# Tuning a minibinder against a Mytilus SAP domain-containing protein

The target, a SAP domain-containing protein from Mytilus: MSENDTTIDTFKRWTVPVLQQYLGIRGLRTSGKKEELVALVYSADLMKIKPVLTPAEERKLKADQYCDKLKAPKGIVPDPLIDLTSGWVTESKGVSMWPPTMYYDIATFLQKKEDKSLSDRLMKDYKEGKAYSYFTSGWLKEVHYHHIDSNSPYCFFEGRMYCISTH

The starting binder, 87 residues long: QRILSLNFRILYPLKGASNITVFLMDNDDDDDDDDAVAAAAAILSAAGSSSDDDDDDDDEVEEEAEVLAAILIAFYLIFKNERYRNQ

Predicted structure:
Amino acid sequence: MSENDTTIDTFKRWTVPVLQQYLGIRGLRTSGKKEELVALVYSADLMKIKPVLTPAEERKLKADQYCDKLKAPKGIVPDPLIDLTSGWVTESKGVSMWPPTMYYDIATFLQKKEDKSLSDRLMKDYKEGKAYSYFTSGWLKEVHYHHIDSNSPYCFFEGRMYCISTH
Amino acid sequence: QRILSLNFRILYPLKGASNITVFLMDNDDDDDDDDAVAAAAAILSAAGSSSDDDDDDDDEVEEEAEVLAAILIAFYLIFKNERYRNQ
């Protein structure tokens, strides 16, 4: 998703069928002159109105997204929920098998995020030490490692992020 | 006080961290408590993230939580590994 300072002029360049499709999948009016449709699309974009999916369509979308995550660049990996029910080890037993990680790897990961607005904010937090303070405050717990198998170019970690809600 | 948590699994390459994939997991207590998006929103609110604070966009919340989880694991690998090697 490209970072954009979307203006109404961006949507004026869309064709009427594209404007109508955008509005229709969001459950909004699709009738009217092009100028009216542009205003509606602009308003819907500002309000971040999402497409309307049935529960079945939403489940299928989520299932497809999950399956796509299992298709890593170097091959399909086991499903961590279904296929990796045993073999998880604590840090003291797993540390010798951990992949090497450097500060550069964190920066590279942040630069590759598709949402550039989010990426820039999180990179700022990282550079200012905010992410490090989350780590030192104990937000990450219950970290376990799974080696998958001897030939996999990947491993899994599992963990839990905690916070305390006061009300 | 209440403790809020978000479970996750991370597919992590053995060489280079450029292709990290995060799986946010539902809490497995029962069907009413298994919305990973709600847990992610609570964690991010506690982190003091004010961008998108009136935002109902579930995809944006999920992506931010995934990035936070990846960063925390990376720090864990950097600093805990050093700790064990220096013992």

The binder's first strand pairs, backbone to backbone, with the target strand running from Cys155 to Ser165. Its second helix crosses a largely hydrophobic target surface that includes Trp98, Ile106, Phe109 and Phe135, while its first helix rests by target Tyr134 and Trp139. Charged target residues, including Lys62, Lys69 and Arg121, border the site.

All structures and binding effects described here are computed, not measured. Each design makes substitutions in the best design so far, initially the starting binder.

## 1. Leu4His/Asp29Gly/Ile43Phe

In simulations, the Leu4His/Asp29Gly/Ile43Phe variant is predicted to bind about as favorably as the starting binder. Binder His4 keeps the strand pairing with target Cys163 but stops packing against Ser165. In the first helix, Phe43 trades target Trp139 and Met161 for Ser165, while binder loop position 29 has no lasting contact either way. The starting binder is retained.

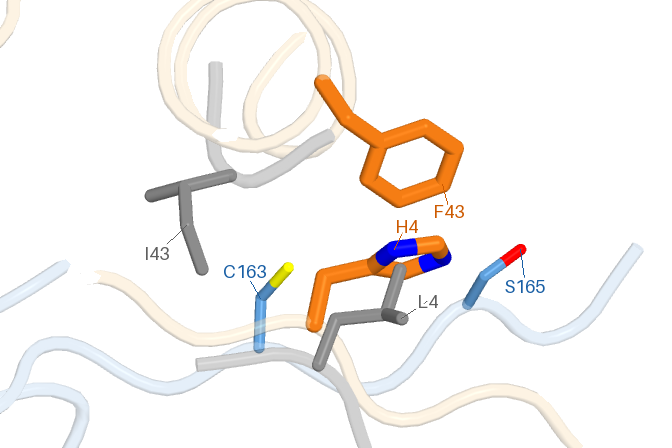
Ile43Phe and Leu4His beside target Cys163 and Ser165, with old side chains gray, new ones orange and target residues blue. Throughout, dashed lines are the polar contacts of just the one model drawn; the discussion ignores those that don't recur across predictions.

## 2. Asn7Gln/Glu62Trp/Ala69Tyr

With Asn7Gln/Glu62Trp/Ala69Tyr, predicted affinity falls, and the substitutions are dropped. On the binder strand, the longer Gln7 hydrogen-bonds to target Glu158 in place of Arg160. In the second helix, Trp62 forfeits a salt bridge to target Lys62, and Tyr69 meets target Met161 as alanine did. The lost Arg160 contact or crowding by the tyrosine ring could be responsible.

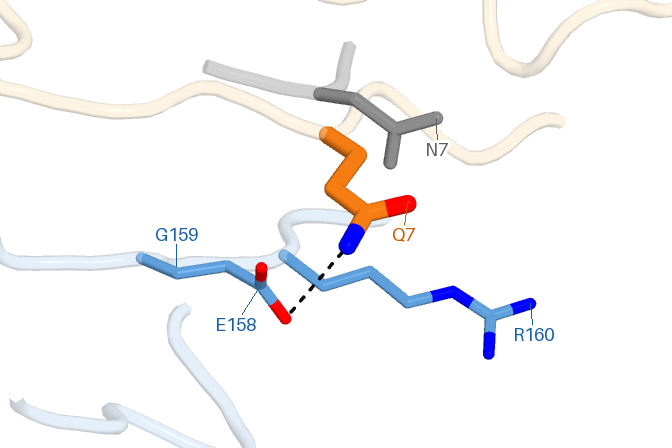
Asn7Gln with target Glu158, Gly159 and Arg160.

## 3. Asn7Trp/Leu11Phe/Ile43Val

With Asn7Trp/Leu11Phe/Ile43Val installed, the design is predicted to be an inferior binder and is set aside. Binder Trp7 leaves target Arg160 for a patch around Pro80 and Trp88, binder Phe11 leaves target Val77 and Phe156, and the smaller Val43 reaches only target Cys163. The pose shifts, with binder Leu4 pairing with target Met161 instead of Cys163. The bulkier strand residues may not fit the original register.

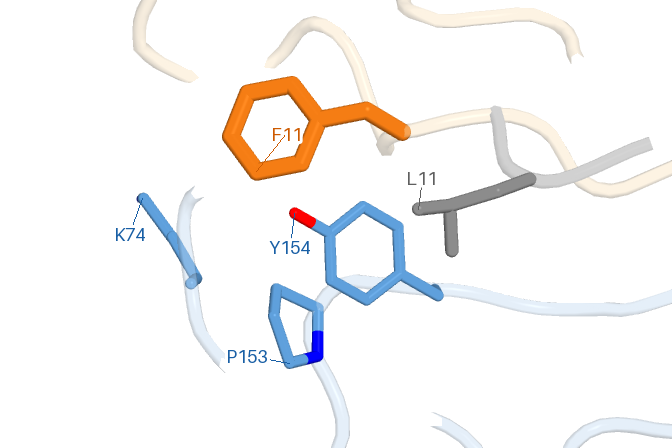
Leu11Phe near target Lys74, Pro153 and Tyr154.

## 4. Pro13Trp/Leu14Trp/Leu68Met

The Pro13Trp/Leu14Trp/Leu68Met variant is expected to bind less tightly than the starting binder, which stays in place. Binder Trp13 still touches target Tyr154. Just past the strand's end, however, Trp14 loses leucine's backbone hydrogen bond to target Pro153 and its packing against Tyr154 and Cys155, suggesting that the pairing frays. In the second helix, Met68 exchanges target Tyr134 and Met161 for Leu122 and Ala131.

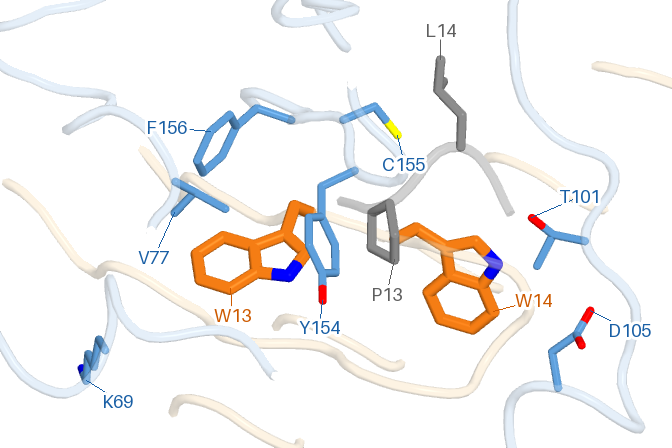
Leu14Trp and Pro13Trp, with target residues including Thr101, Tyr154 and Cys155.

## 5. Leu11Tyr/Ala47Leu/Tyr84Lys

When Leu11Tyr/Ala47Leu/Tyr84Lys is modeled, the complex is destabilized, so nothing is kept. Binder Tyr11 extends its packing to target Ala72 and Ile148, but binder Leu47 loses a backbone hydrogen bond to target Tyr134. Late in the second helix, Lys84 gives up tyrosine's contacts with target Glu91 and Val95. These losses may outweigh the added packing.

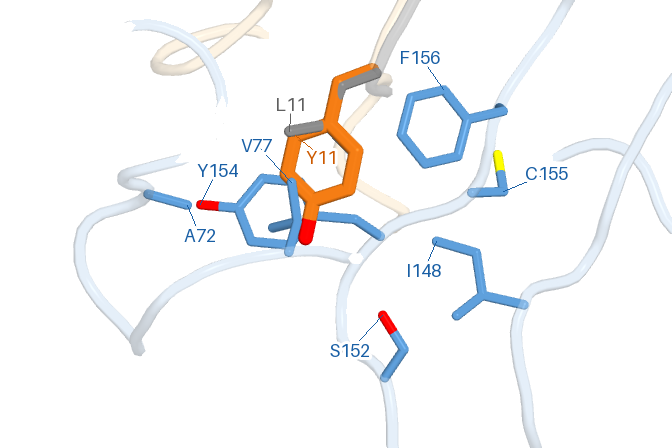
Leu11Tyr among target Ala72, Val77, Ile148, Tyr154 and Phe156.

## 6. Asp57Glu/Glu64Pro/Phe79Tyr

In simulations, the Asp57Glu/Glu64Pro/Phe79Tyr variant is predicted to bind less favorably and is discarded. Binder Pro64 loses target Leu118 and the salt bridge to Arg121, while binder Tyr79 keeps target Phe135 but leaves Tyr103 and Tyr132. Glu57, in a binder loop, holds no contact. Proline is the natural suspect, since it lacks the backbone NH that would help hold the second helix together.

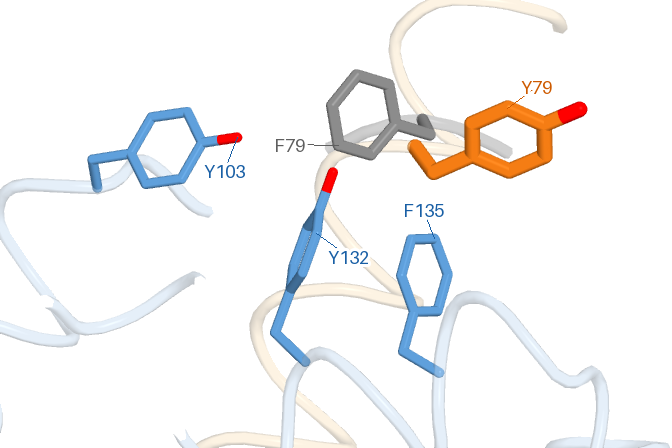
Phe79Tyr beside target Tyr103, Tyr132 and Phe135.

## 7. Phe8Ser/Gly16Trp/Ala74Asp

With Phe8Ser/Gly16Trp/Ala74Asp, computed affinity falls, and the starting binder stands. Ser8 preserves the strand pairing with target Gly159 but cannot replace the ring that lay against target Leu140, Arg160 and Met161. Binder loop residue Trp16 finds no steady partner, and helix residue Asp74 brings a charge beside target Thr101 and Ile106. Both lost hydrophobic packing and a partly buried carboxylate are plausible costs.

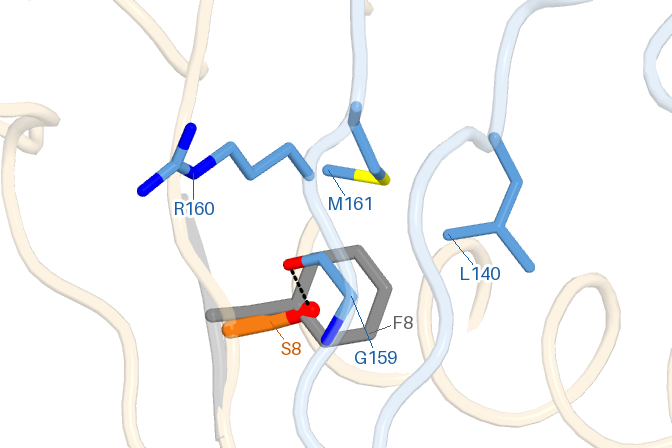
Phe8Ser with target Leu140, Gly159, Arg160 and Met161.

## 8. Ile10Met/Ser51Tyr/Tyr84Trp

With Ile10Met/Ser51Tyr/Tyr84Trp installed, the design is predicted to be a roughly equivalent binder and is not adopted. Binder position 10 holds target Phe157 through its backbone, which methionine can also do, and Tyr51 in the binder loop stays unengaged. Binder Trp84 exchanges target Glu91 and Val95 for Pro100, so tyrosine's hydrogen bond to Glu91 appears dispensable.

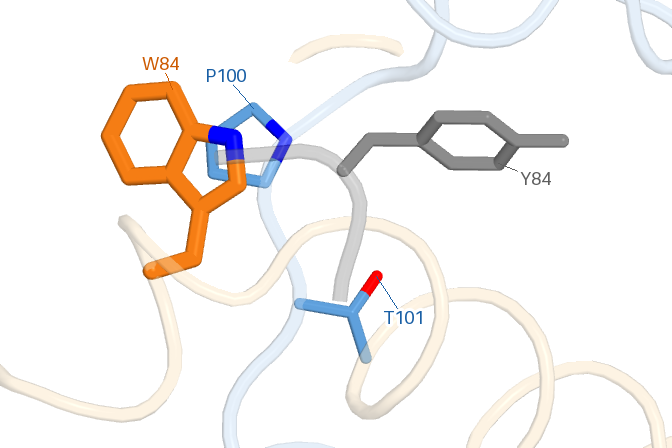
Tyr84Trp near target Pro100 and Thr101.

## 9. Val22Gln/Val67Lys/Phe75Tyr

The Val22Gln/Val67Lys/Phe75Tyr variant is expected to bind less tightly and is dropped. On the binder's second strand, Gln22 lies against target Lys69, whose hydrogen bond passes to the backbone of binder Phe23. In the second helix, Lys67 puts a charge near target Phe109 and Lys113 and loses Leu122. Binder Tyr75 gains a hydrogen bond to the backbone of target Tyr126 but leaves Tyr103 and Phe135. Both helix positions probably prefer nonpolar side chains.

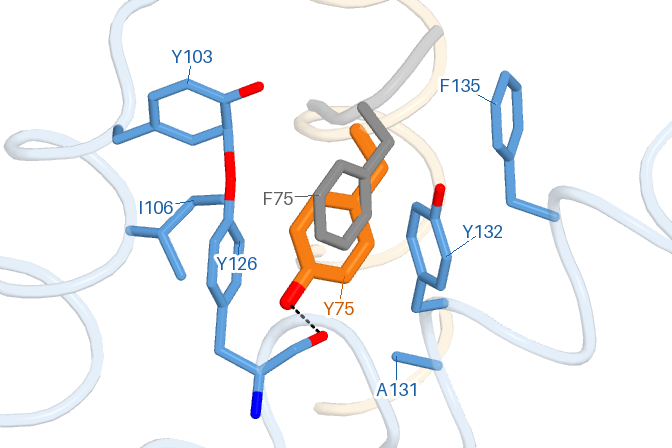
Phe75Tyr among target Tyr103, Ile106, Tyr126, Ala131, Tyr132 and Phe135.

## 10. Ser18Gln/Glu64Ile/Lys80Met

When Ser18Gln/Glu64Ile/Lys80Met is modeled, the stability of the complex is essentially unaffected, and the starting binder remains. Binder loop residue Gln18 adds target Thr108 and a backbone hydrogen bond to Lys112, while binder Met80 packs as lysine did. Binder Ile64 keeps target Leu118 without the Arg121 salt bridge, hinting that design 6 suffers from more than the loss of that bridge.

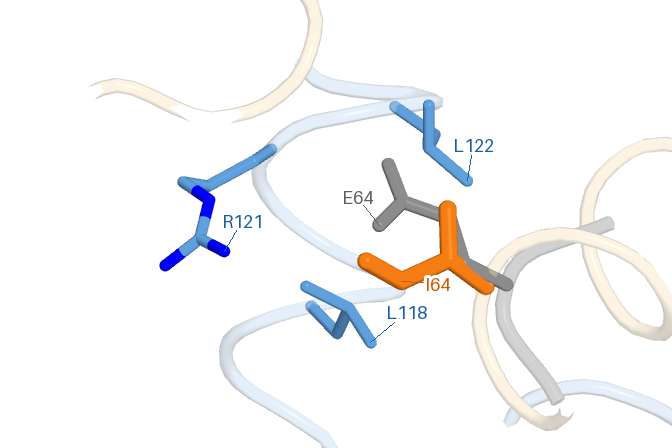
Glu64Ile beside target Leu118, Arg121 and Leu122.

## 11. Leu4Trp/Ala42Tyr/Asp52Glu

In simulations, the Leu4Trp/Ala42Tyr/Asp52Glu variant is predicted to bind about as favorably as the starting binder and is not kept. Binder Trp4 reproduces leucine's contacts with target Cys163 and Ser165. Neither Tyr42 in the first helix nor Glu52 in the following loop settles against the target, so the added bulk appears to go unused.

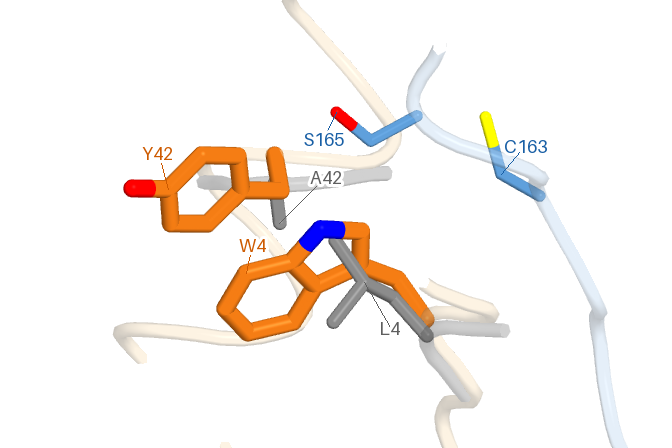
Leu4Trp and Ala42Tyr with target Cys163 and Ser165.

## 12. Ser18Asp/Ile78Trp/Phe79Trp

With Ser18Asp/Ile78Trp/Phe79Trp, predicted affinity stays about level, and nothing carries forward. Binder Asp18 moves from target Lys112 to Pro73 and hydrogen-bonds to Tyr154. In the second helix, Trp78 loses target Thr101, Met102 and Tyr103, and binder Trp79 retains only target Phe135. The loop's gain may offset the poorer helix packing.

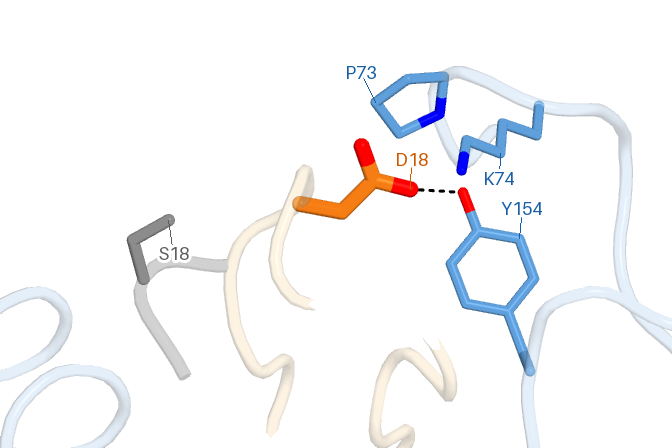
Ser18Asp near target Pro73, Lys74 and Tyr154.

## 13. Leu72Val/Ala74Gln/Leu77Ile

With Leu72Val/Ala74Gln/Leu77Ile installed, the design is predicted to be a superior binder and becomes the best design so far. All three positions lie in the second helix. The smaller Val72 keeps target Phe135 and Leu140 while releasing Tyr134 and Met161, and binder Ile77 retains target Trp98, Thr101 and Phe157.

Binder Gln74 reaches target Thr101 as well as Ile106. Aspartate makes the same contacts in design 7, so a neutral amide may suit this spot better than a charge, although neither design isolates that position.

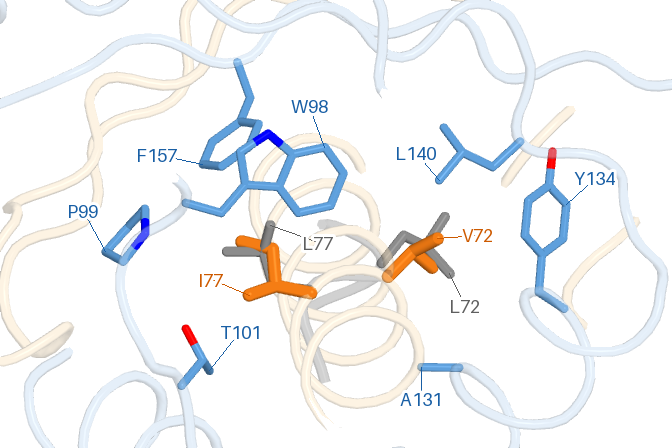
Leu72Val and Leu77Ile among target Trp98, Thr101, Tyr134, Leu140 and Phe157.

## 14. Leu11Tyr/Glu63Ser/Arg85Ala

The Leu11Tyr/Glu63Ser/Arg85Ala variant is expected to bind about as well as design 13, which is retained. Binder Tyr11 adds target Pro78 and Ile148 to leucine's contacts. In the second helix, Ser63 only grazes target Leu118, and position 85 remains unengaged. Tyrosine at 11 thus seems tolerated, which points to the other substitutions as the trouble in design 5.

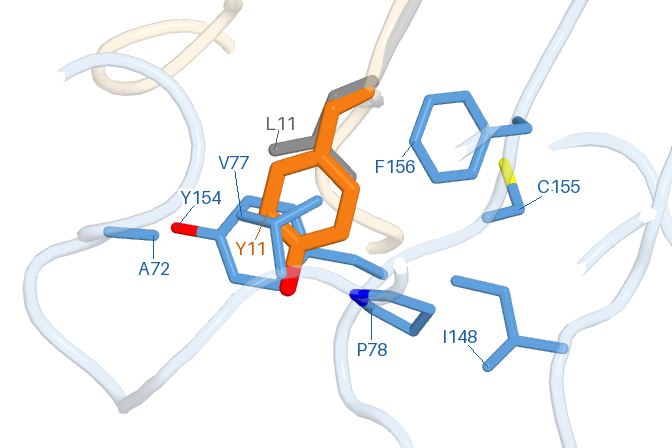
Leu11Tyr among target Val77, Pro78, Ile148, Tyr154 and Phe156.

## 15. Gln1His/Ser49Arg/Val67Phe

When Gln1His/Ser49Arg/Val67Phe is modeled, the complex is about as stable as before, so design 13 stands. At the binder's tip, His1 hydrogen-bonds to the backbone of target Ser165, and helix residue Phe67 adds target Leu110 and Lys113. Binder loop residue Arg49, however, sits near target Arg121, where repulsion may cancel those gains.

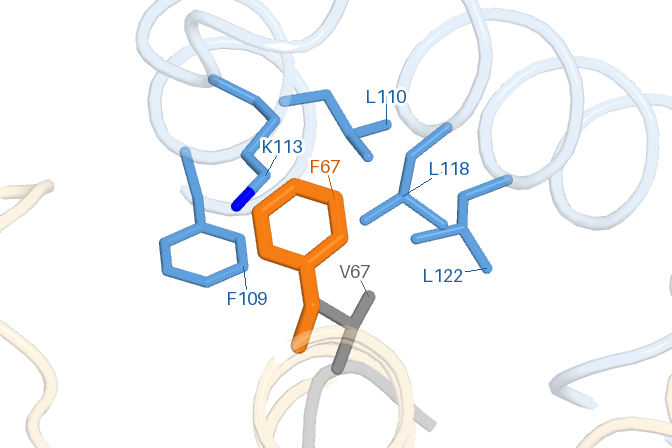
Val67Phe with target Phe109, Leu110, Lys113, Leu118 and Leu122.

## 16. Ala47Val/Ala69Pro/Ala70Met

In simulations, the Ala47Val/Ala69Pro/Ala70Met variant is predicted to bind less favorably than design 13 and is discarded. Binder Val47 loses target Tyr134, while binder Pro69 and Met70 rest on target Met161 and Phe109, respectively. Earlier in the second helix, Asp59 and Glu62 lose their salt bridges to target Lys62. Proline may strain that helix, and position 47 may also lack room for more than alanine.

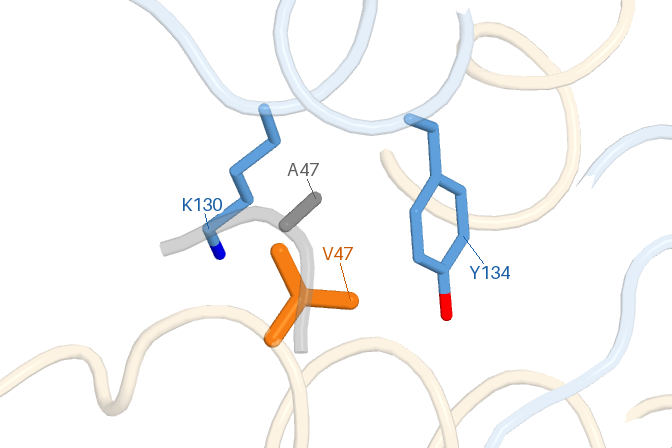
Ala47Val near target Lys130 and Tyr134.

## 17. Leu4His/Ile43Phe/Ser49Ile

With Leu4His/Ile43Phe/Ser49Ile, predicted affinity rises over design 13, making this the best design so far. Binder His4 adds a hydrogen bond to target Ser165, and binder Phe43 trades target Tyr134 for Trp139 while keeping Met161, Tyr162 and Cys163. In the binder loop, Ile49 lies against target Tyr134 and Trp139, where serine offered almost no contact.

Leu4His and Ile43Phe bring no predicted gain in design 1, so a nonpolar residue at 49 covering these rings is an appealing explanation. That design also differs at position 29 and in the second helix, however, so the credit cannot be assigned to Ile49 alone.

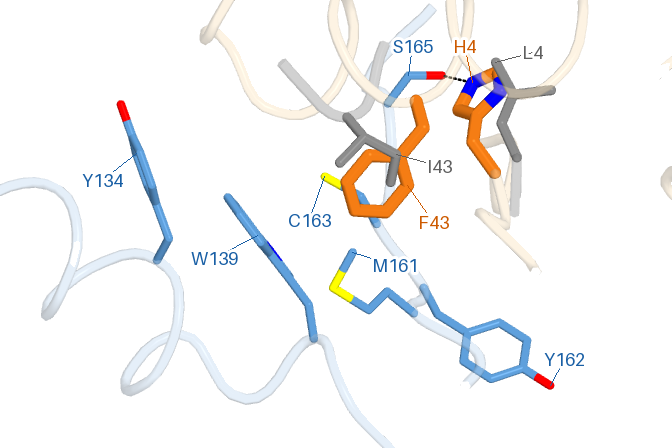
Ile43Phe and Leu4His with target Tyr134, Trp139, Met161, Tyr162, Cys163 and Ser165.

## 18. Leu6Phe/Glu66Ser/Leu68Lys

With Leu6Phe/Glu66Ser/Leu68Lys installed, the binder is predicted to be about equivalent to design 17, which is kept. Strand residue Phe6 preserves both pairing and packing with target Met161. In the second helix, Ser66 loses the salt bridge to target Lys69, and binder Lys68 leaves target Met161 but still touches Tyr134, perhaps through its hydrocarbon stem. Neither lost contact seems essential here.

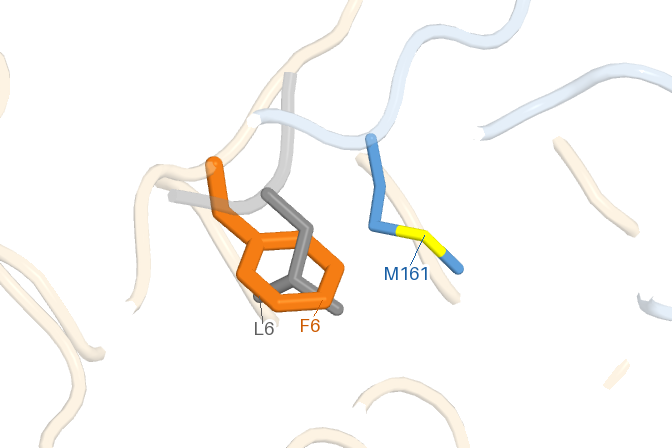
Leu6Phe beside target Met161.

## What this target wants from a binder

The best design overall is design 17, which carries Leu4His/Ile43Phe/Ser49Ile/Leu72Val/Ala74Gln/Leu77Ile. It is predicted to bind better than the starting binder, and its interface is modeled with confidence.

Its sequence: QRIHSLNFRILYPLKGASNITVFLMDNDDDDDDDDAVAAAAAFLSAAGISSDDDDDDDDEVEEEAEVLAAIVIQFYIIFKNERYRNQ

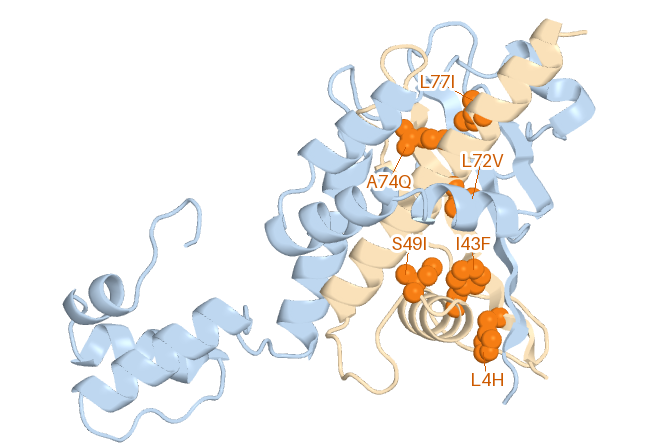
The final complex, with the target pale blue, the binder pale orange and side chains that differ from the start as orange spheres.

The predictions favor a binder strand paired in register with the target from binder Arg2 through Leu14. Along it, they support keeping Phe8 against target Met161, binder Asn7 bonded to target Arg160, and leucine at the end. Binder position 11 accepts leucine or tyrosine, and histidine at 4 can bond to target Ser165.

They also favor nonpolar cover for the target's aromatic surfaces. Binder Phe43, a small Ala47 and Ile49 serve the patch around target Tyr134 and Trp139. The second helix does best with a hydrophobic residue at 67 and with Phe75 and Tyr76 among the target's rings, alongside the combination of Val72, neutral Gln74 and Ile77.

Individual salt bridges at the rim appear to matter less, and extra bulk alone offers little. Because the substitutions come in groups, the cautions are inferences too: the predictions disfavor proline within the second helix, charge at binder positions 67 and 74, and large rings that disturb the strand's register or its end.